Q: What surface does this minibinder cover on its target, the effector CFEM1 from Marssonina brunnea f. sp. multigermtubi?

A: Its two helices lie along a long target helix rich in alanine and serine, dotted with leucines and valines, and also touch a helical region nearer the N-terminus. All structures and outcomes here are computed rather than measured, so real binding may differ.

Q: Here is the target sequence: QSTAELAAQIPSCAQTCLATAITGAGCTAGDYACQCGTSQNTITASATPCVISACTSEEALNTQRTTSQICALVAAGSASSPSASSSASASASSSASSTSGAASASASASSSASSASAAASALTLAHPIPNPSHPPSPTIQTNLRKKVRNSNRLTPASLSSVSSALVSSASSVRASASSAVSAATTAANPAATT

And here is the starting binder: NPDEEELQEDLNMLRSFSRKISMYPRRIREFQRHLRSPSLSRQDLRIIASELRAIQRNLDMIEERIYRVQRRVARVDRRMQRAAQ

The two are predicted to dock like this:
């Protein structure tokens, strides 16, 4: 597969975001060595809010996988240069020392393109009463943004309430991530099946 | 008014944190769904665990920043209460 074929697999919502981030980082469109090299962190940080706003979680994950493949192919496809084998070795060495999961995390621009599940957090933020039985919708997130935007009568008490709700929401999401980590670790290590 | 300006900056920071926090539940659910696939390689499982640990670290950082915002808001509140006396 060529980099052009892989780039075509990137969702259009992410392509727009990546183009803006690439230009902002000082890289030229199509200059994958720049995009996968020292500017990769900058591109990831710039693209994250845009991709999260414009794309679904599936599109963000697909972008992450595809950009990782592009960077791997760029390392191999640069074989036309005399240093291609040392470049590929250095990249592979970094990836191998990080056990490929880190390579996905360190090489991928879309690791920050996490799914946008705003509703439970947004409901908790805007409304202190938890309502866990109803899955959240974009409408709830829009209502929260309206409440936060109406800052003409900004008070310390309202910000205290909002920040406490955010801490509670972050803790809840972190607990969900911890449970998922435990499940992944158990799946990778089934020795305790007896 | 410098107190109002500080509160506006805090509000903007809290809005940014709200967006970041709201991204992660869907991504976690996607990874959990992926974990149910019987064909995942051991490498795939390590990738998923690593990504989920990165989410934990990011949320820890966001909580720390929110605590700092809470302290700033409390200081502004005390200043405004004294000025109202």
């Amino acid at each position: 597969q060529s980099t052009a074929e892989l780039a075509a697999q990137i969702p259009s919502c992410a392509q727009t975001c990546l183009a803006t981030a690439i230009t902002g980082a000082g890289c030229t469109a199509g200059d994958y060595a720049c995009q996968c090299g020292t500017s990769q962190n900058t591109i990831t940080a710039s693209a994250t809010p845009c991709v999260i706003s414009a794309c679904t979680s599936e599109e963000a994950l697909n972008t992450q996988r595809t950009t990782s493949q592009i960077c791997a192919l760029v390392a191999a496809g640069s074989a036309s240069s005399p240093s291609a084998s040392s470049s590929a070795s250095a990249s592979a060495s970094s990836s191998a020392s990080s056990t490929s999961g880190a390579a996905s995390a360190s090489a991928s621009a879309s690791s920050s393109a996490s799914s946008a599940s705003a509703a439970a957090s947004a409901l908790t933020l805007a409304h202190p009463i938890p309502n866990p039985s109803h899955p959240p919708s974009p409408t709830i997130q829009t209502n929260l943004r309206k409440k936060v935007r109406n800052s003409n009568r900004l008070t310390p008490a309202s910000l205290s309430s909002v920040s406490s709700a955010l801490v509670s929401s972050a803790s809840s999401v972190r607990a969900s991530a911890s449970s998922a980590v435990s499940a992944a670790t158990t799946a990778a290590n089934p020795a305790a099946t007896t | 008014n410098p107190d109002e300006e500080e509160l506006q900056e805090d509000l903007n920071m809290l809005r940014s944190f709200s967006r970041k926090i709201s991204m992660y539940p869907r991504r976690i659910r996607e990874f959990q769904r992926h974990l149910r696939s019987p064909s995942l390689s051991r490498q795939d499982l390590r990738i998923i665990a690593s990504e989920l640990r990165a989410i934990q670290r990011n949320l820890d950082m966001i909580e720390e920043r929110i605590y700092r915002v809470q302290r700033r808001v409390a200081r502004v509140d005390r200043r405004m209460q004294r000025a109202a006396q």

What does Ile21 to His do in the binder's first helix?

A: It ranks lower than the start, which remains the working design. Isoleucine rests against the target's Leu166, Ser169 and Ala170. Histidine hydrogen-bonds to the latter two and reaches Val173, but leaves Leu166 as the binder moves. The polar contacts apparently fail to repay the lost nonpolar fit.

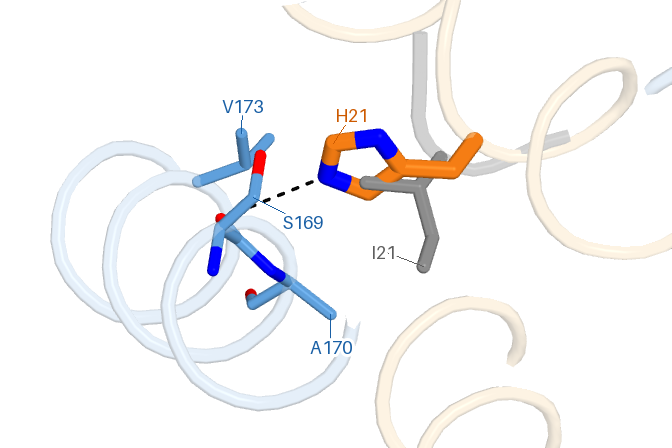
Ile21 to His, with the old side chain in gray, the new one in orange and target residues Ser169, Ala170 and Val173 in blue. Each close-up shows one of several predicted models, with close polar atoms joined by dashes; the text goes by what most predictions agree on, which may be fewer bonds.

Q: And Phe31 to Asp, farther along that helix?

A: The substitution is computed to be unfavorable. The ring's contact with target Leu61 gives way to hydrogen bonds with Ser98, Thr99 and Ser100 in an altered pose. A small charged group is probably a poor replacement beside a leucine.

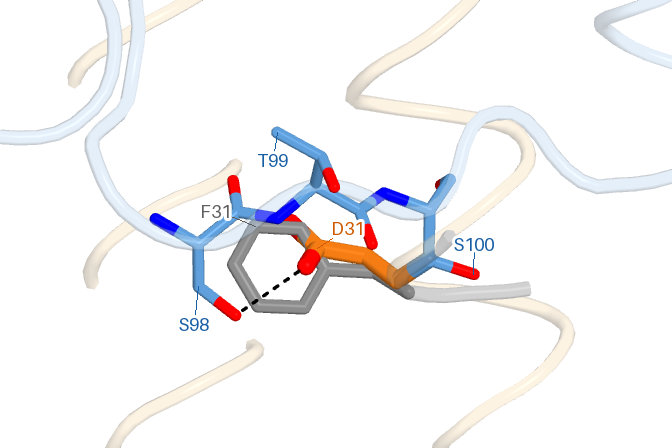
Phe31 to Asp, with target Ser98, Thr99 and Ser100.

Q: How does Arg26 to Ile fare?

A: It underperforms in silico. This first-helix arginine has no consistent partner, and isoleucine only grazes target Ala25. The binder settles differently and its Phe31 leaves target Leu61, but the local contacts do not explain the decline.

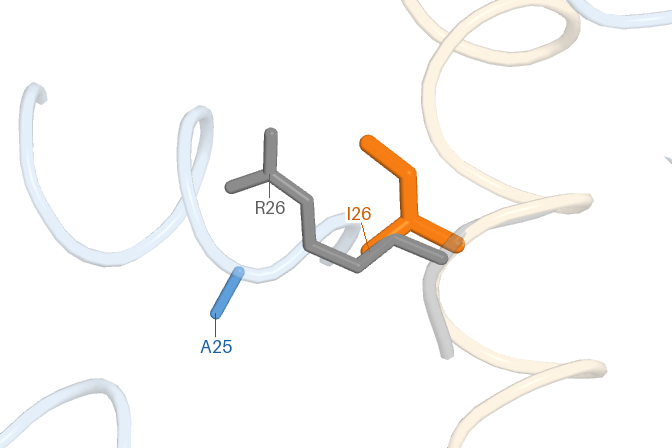
Arg26 to Ile, near target Ala25.

Q: What about its neighbor, Arg27 to Tyr?

A: The design ranks about level, so arginine stays. A hydrogen bond to target Gln64 is exchanged for one to the backbone of Pro49, and the ring lies against Pro49, Ile52 and Ser53. The two arrangements may be worth about the same.

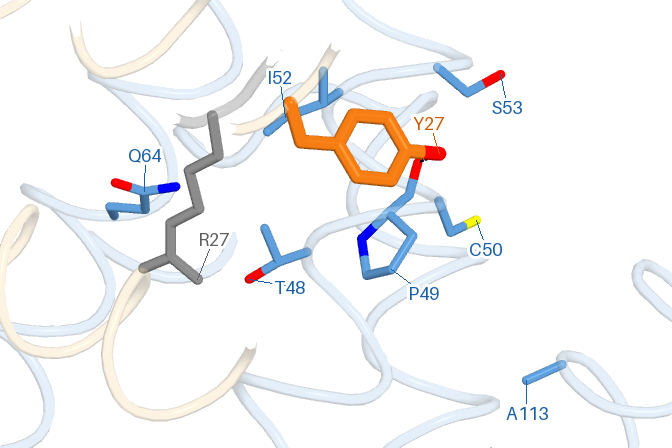
Arg27 to Tyr, with target Pro49, Ile52, Ser53 and Gln64.

Q: What happens with Pro25 to Ala, within the first helix?

A: The ranking hardly moves, and the substitution is not kept. Both residues touch target Val173, and alanine adds Ala116. Alanine generally suits a helix better than proline, but here the binder repositions and trades contacts without a net gain.

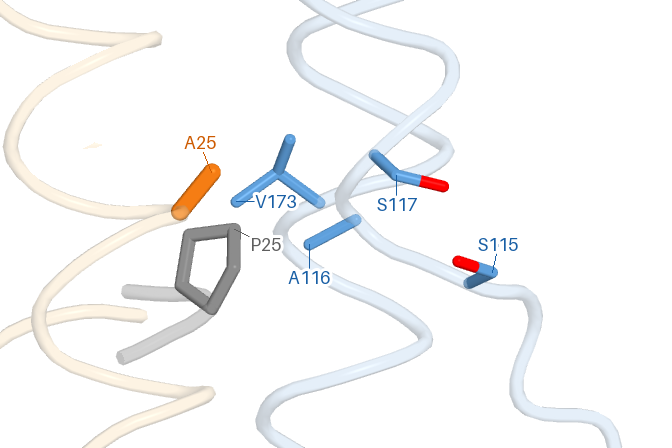
Pro25 to Ala, with target Ala116 and Val173.

Q: And Leu14 to Ser?

A: That design ranks lower. From the first helix, leucine fits against target Val162, Ser163 and Leu166, whereas serine only brushes Val162 and Leu166. It is likely too short and polar to cover this largely hydrophobic patch.

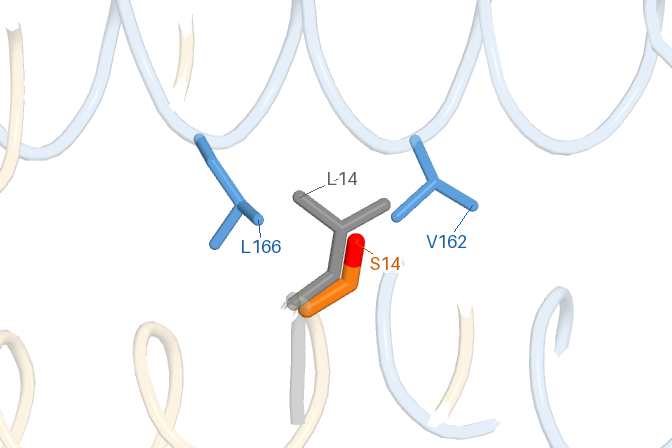
Leu14 to Ser, with target Val162 and Leu166.

Q: Near the binder's N-terminus, what does Leu7 to Glu do?

A: It is computed to be strongly unfavorable. Leucine sits among target Leu154, Pro156 and Leu159. Glutamate still reaches both leucines but loses the proline, and the binder shifts. Placing a charge among nonpolar side chains is the probable cost.

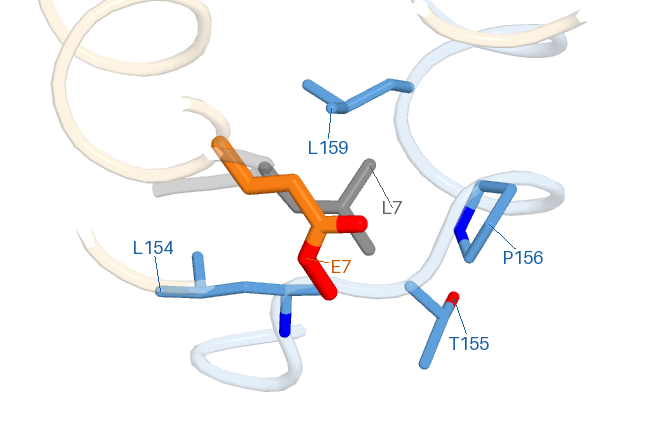
Leu7 to Glu, with target Leu154, Pro156 and Leu159.

Q: How about Leu35 to Ile, at the other end of that helix?

A: It is essentially neutral, and leucine remains. Isoleucine keeps the contact with target Ala184 and adds Ala180 and Ala183, while some second-helix contacts slip. This alanine surface seems to accept either hydrophobic shape.

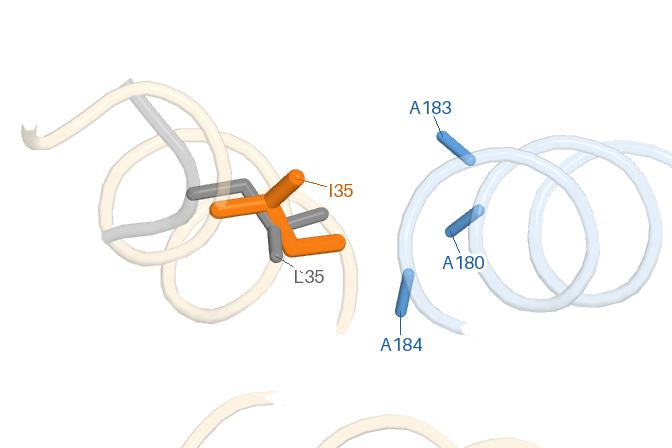
Leu35 to Ile, with target Ala180, Ala183 and Ala184.

Q: What comes of Ile28 to His?

A: The design ranks far lower. Isoleucine, on the first helix, lies against target Ser176 and Ala177. With histidine the binder cannot be placed reliably, so its new contacts are unknown. A polar ring may fit poorly where the helices approach so closely.

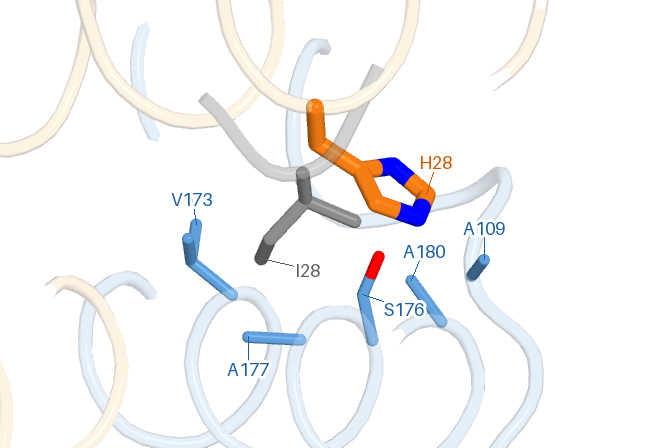
Ile28 to His, with target Val173, Ser176, Ala177 and Ala180.

Q: In the binder's second helix, what does Glu51 to Phe do?

A: It outperforms the start in silico by a wide margin and becomes the working design. Glutamate hydrogen-bonds to target Gln64, whereas phenylalanine nestles among Thr48, Ile52, Ala60 and Gln64. As the pose adjusts, binder His34 gains a hydrogen bond to target Ser57. The ring plausibly buries a partly nonpolar patch, giving an anchor away from the long helix.

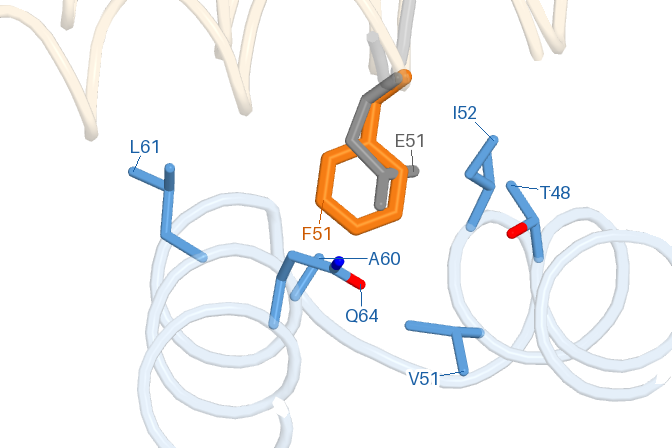
Glu51 to Phe, with target Thr48, Ile52, Ala60 and Gln64.

Q: With Phe51 in place, how does Glu63 to Ile compare?

A: It ranks about the same and is set aside. This second-helix glutamate forms a salt bridge with target Arg174 and a hydrogen bond to the Ser171 backbone. Isoleucine retains only the contact with Ala170, which suggests those polar links add little overall.

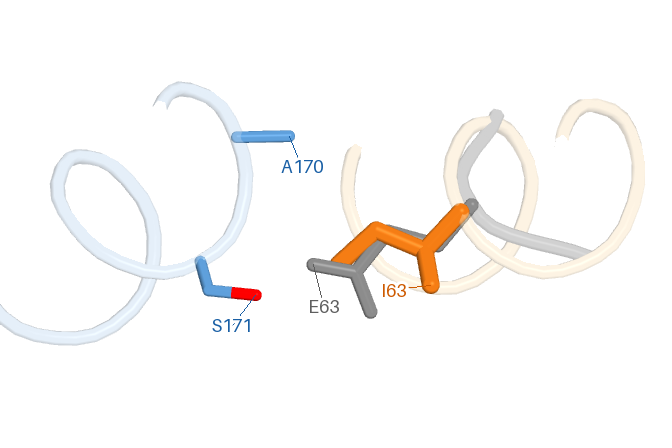
Glu63 to Ile, with target Ala170 and Ser171.

Q: And Glu30 to Ser, back in the first helix?

A: No real change is computed, so glutamate stays. It skims target Thr56 and Ser57, while serine hydrogen-bonds to Ser57. Such a bond may earn little because water offers a similar one.

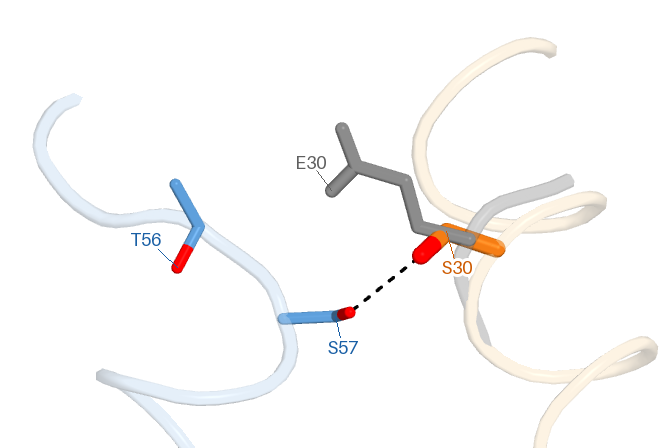
Glu30 to Ser, with target Thr56 and Ser57.

Q: What about Leu52 to Ala, in the second helix?

A: It probably ranks lower, and it is not carried forward. Alanine touches target Ala180 and Val181, as leucine does, but presumably fills less space. Nearby, binder Gln32 leaves target Ala180, and binder Gln56 loses its hydrogen bond to target Ser178.

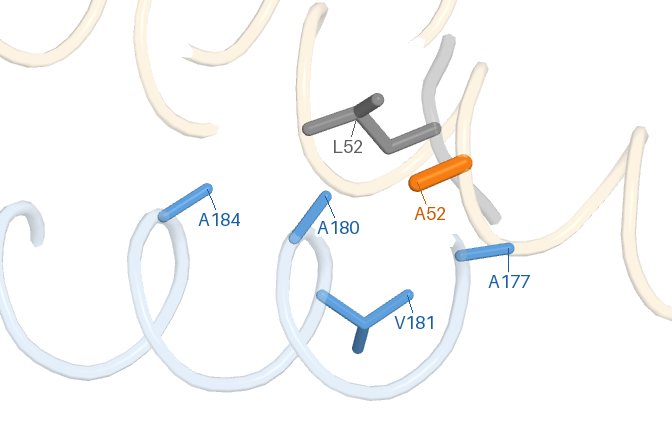
Leu52 to Ala, with target Ala177, Ala180, Val181 and Ala184.

Q: What does Gln81 to Arg do near the binder's C-terminus?

A: The design ties with the working design, which is retained. Neither side chain holds a lasting contact with the target. Binder Phe51 loses target Thr48 and Ile52 here without an evident penalty, a reason for caution about any single modelled contact.

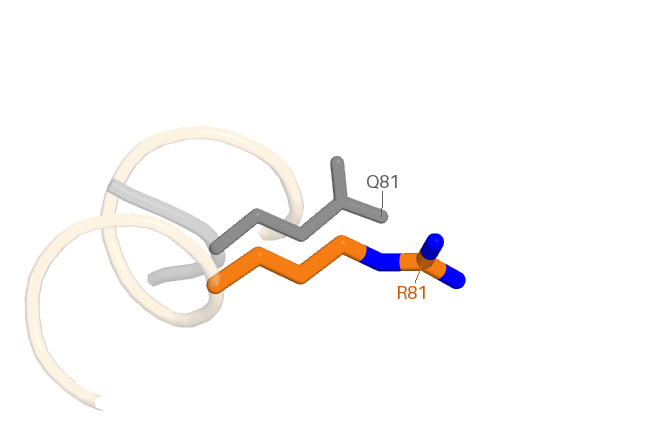
Gln81 to Arg, with no target residue close enough to draw.

Q: And Leu45 to Ala, early in the second helix?

A: This substitution is computed to be favorable and joins Phe51 in the working design. Both residues meet target Ala187 and Ala188. With alanine, binder Arg46 also reaches Ala188, and Phe51 trades target Gln64 for Leu61. A smaller side chain may let this end of the helix sit more snugly.

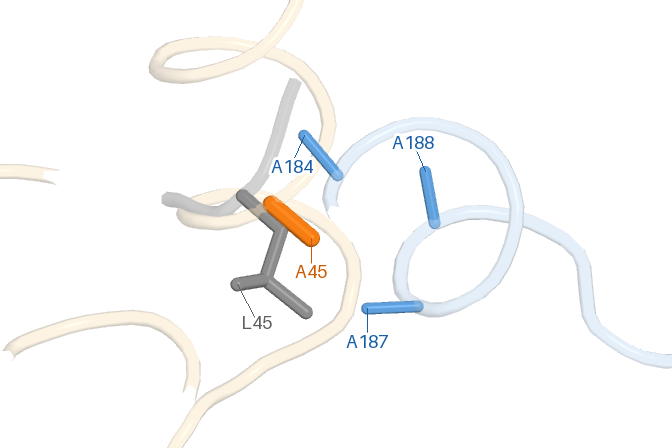
Leu45 to Ala, with target Ala184, Ala187 and Ala188.

Q: How does Pro25 to Ala fare on this background?

A: Now it ranks higher, and the working design takes it up. Either residue touches target Val173, but binder Met23 gains a contact with target Ile52. Since the same substitution is neutral in the starting binder, a more regular helix may help only in the pose adopted with Phe51 and Ala45. Which of them matters is not established.

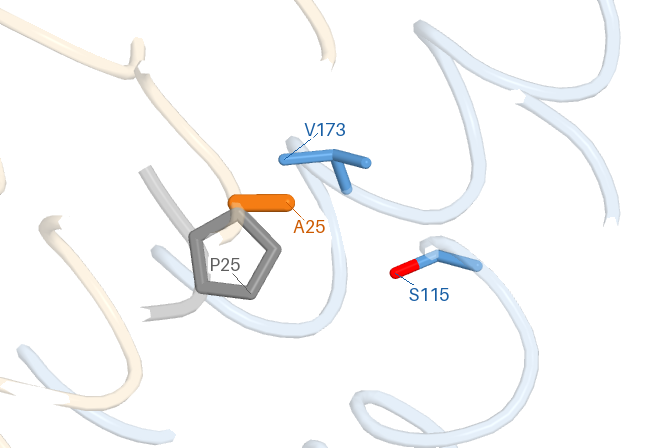
Pro25 to Ala, with target Ser115 and Val173.

Q: What about Leu40 to Tyr, in the loop between the binder's helices?

A: It performs comparably in silico and is not adopted. Leucine scarcely reaches target Ala187, while tyrosine lies against it and hydrogen-bonds to the Ala103 backbone. Losses elsewhere, including the bond from binder His34 to target Ser57, may cancel that gain.

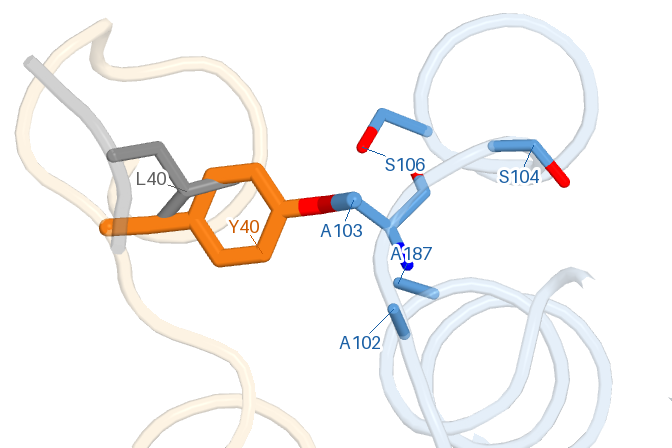
Leu40 to Tyr, with target Ala103 and Ala187.

Q: And Ile47 to Leu, in the second helix?

A: The ranking is about unchanged, so isoleucine stays. Leucine keeps target Leu61 and Gln64 but loses Arg65. The two similarly sized side chains appear to do much the same job.

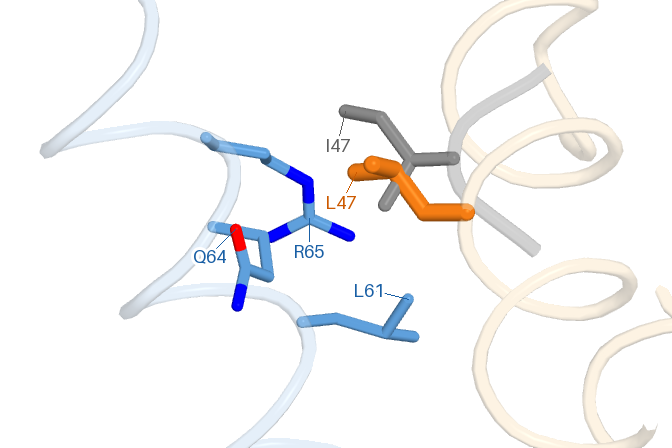
Ile47 to Leu, with target Leu61, Gln64 and Arg65.

Q: Which design ranks highest overall?

A: The one combining Glu51 to Phe, Leu45 to Ala and Pro25 to Ala. It ranks far above the start, and its interface is predicted with confidence.

Its sequence is: NPDEEELQEDLNMLRSFSRKISMYARRIREFQRHLRSPSLSRQDARIIASFLRAIQRNLDMIEERIYRVQRRVARVDRRMQRAAQ

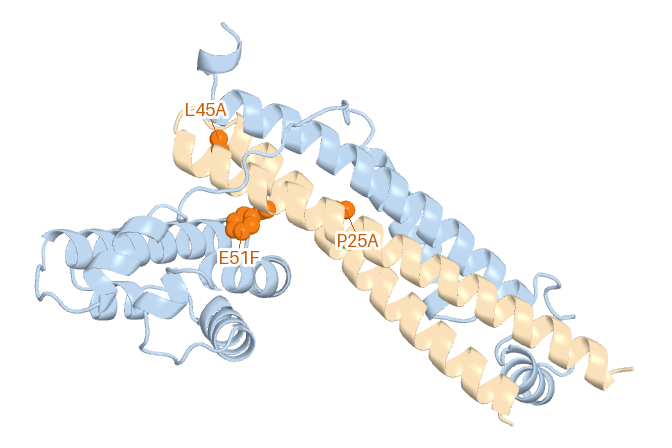
The whole final complex, with the target in pale blue, the binder in pale orange and the side chains that differ from the start as orange spheres.

Q: So what does this target want from a binder?

A: The predictions favor a nonpolar stripe along the target's long helix, carried by binder Leu7, Leu14, Ile21, Ile28 and probably Leu52. They also favor phenylalanine at binder position 51, facing the patch around target Ile52 and Ala60. Alanine is preferred at binder position 45, opposite the target's alanines, and at 25 once the other two substitutions are present.

Leucine and isoleucine serve about equally at binder positions 35 and 47, and new hydrogen bonds from 30 or 40 bring no clear computed benefit. The predictions argue most strongly against glutamate at 7 and histidine at 28. They also disfavor the polar replacements at 14, 21 and 31, and isoleucine in place of Arg26.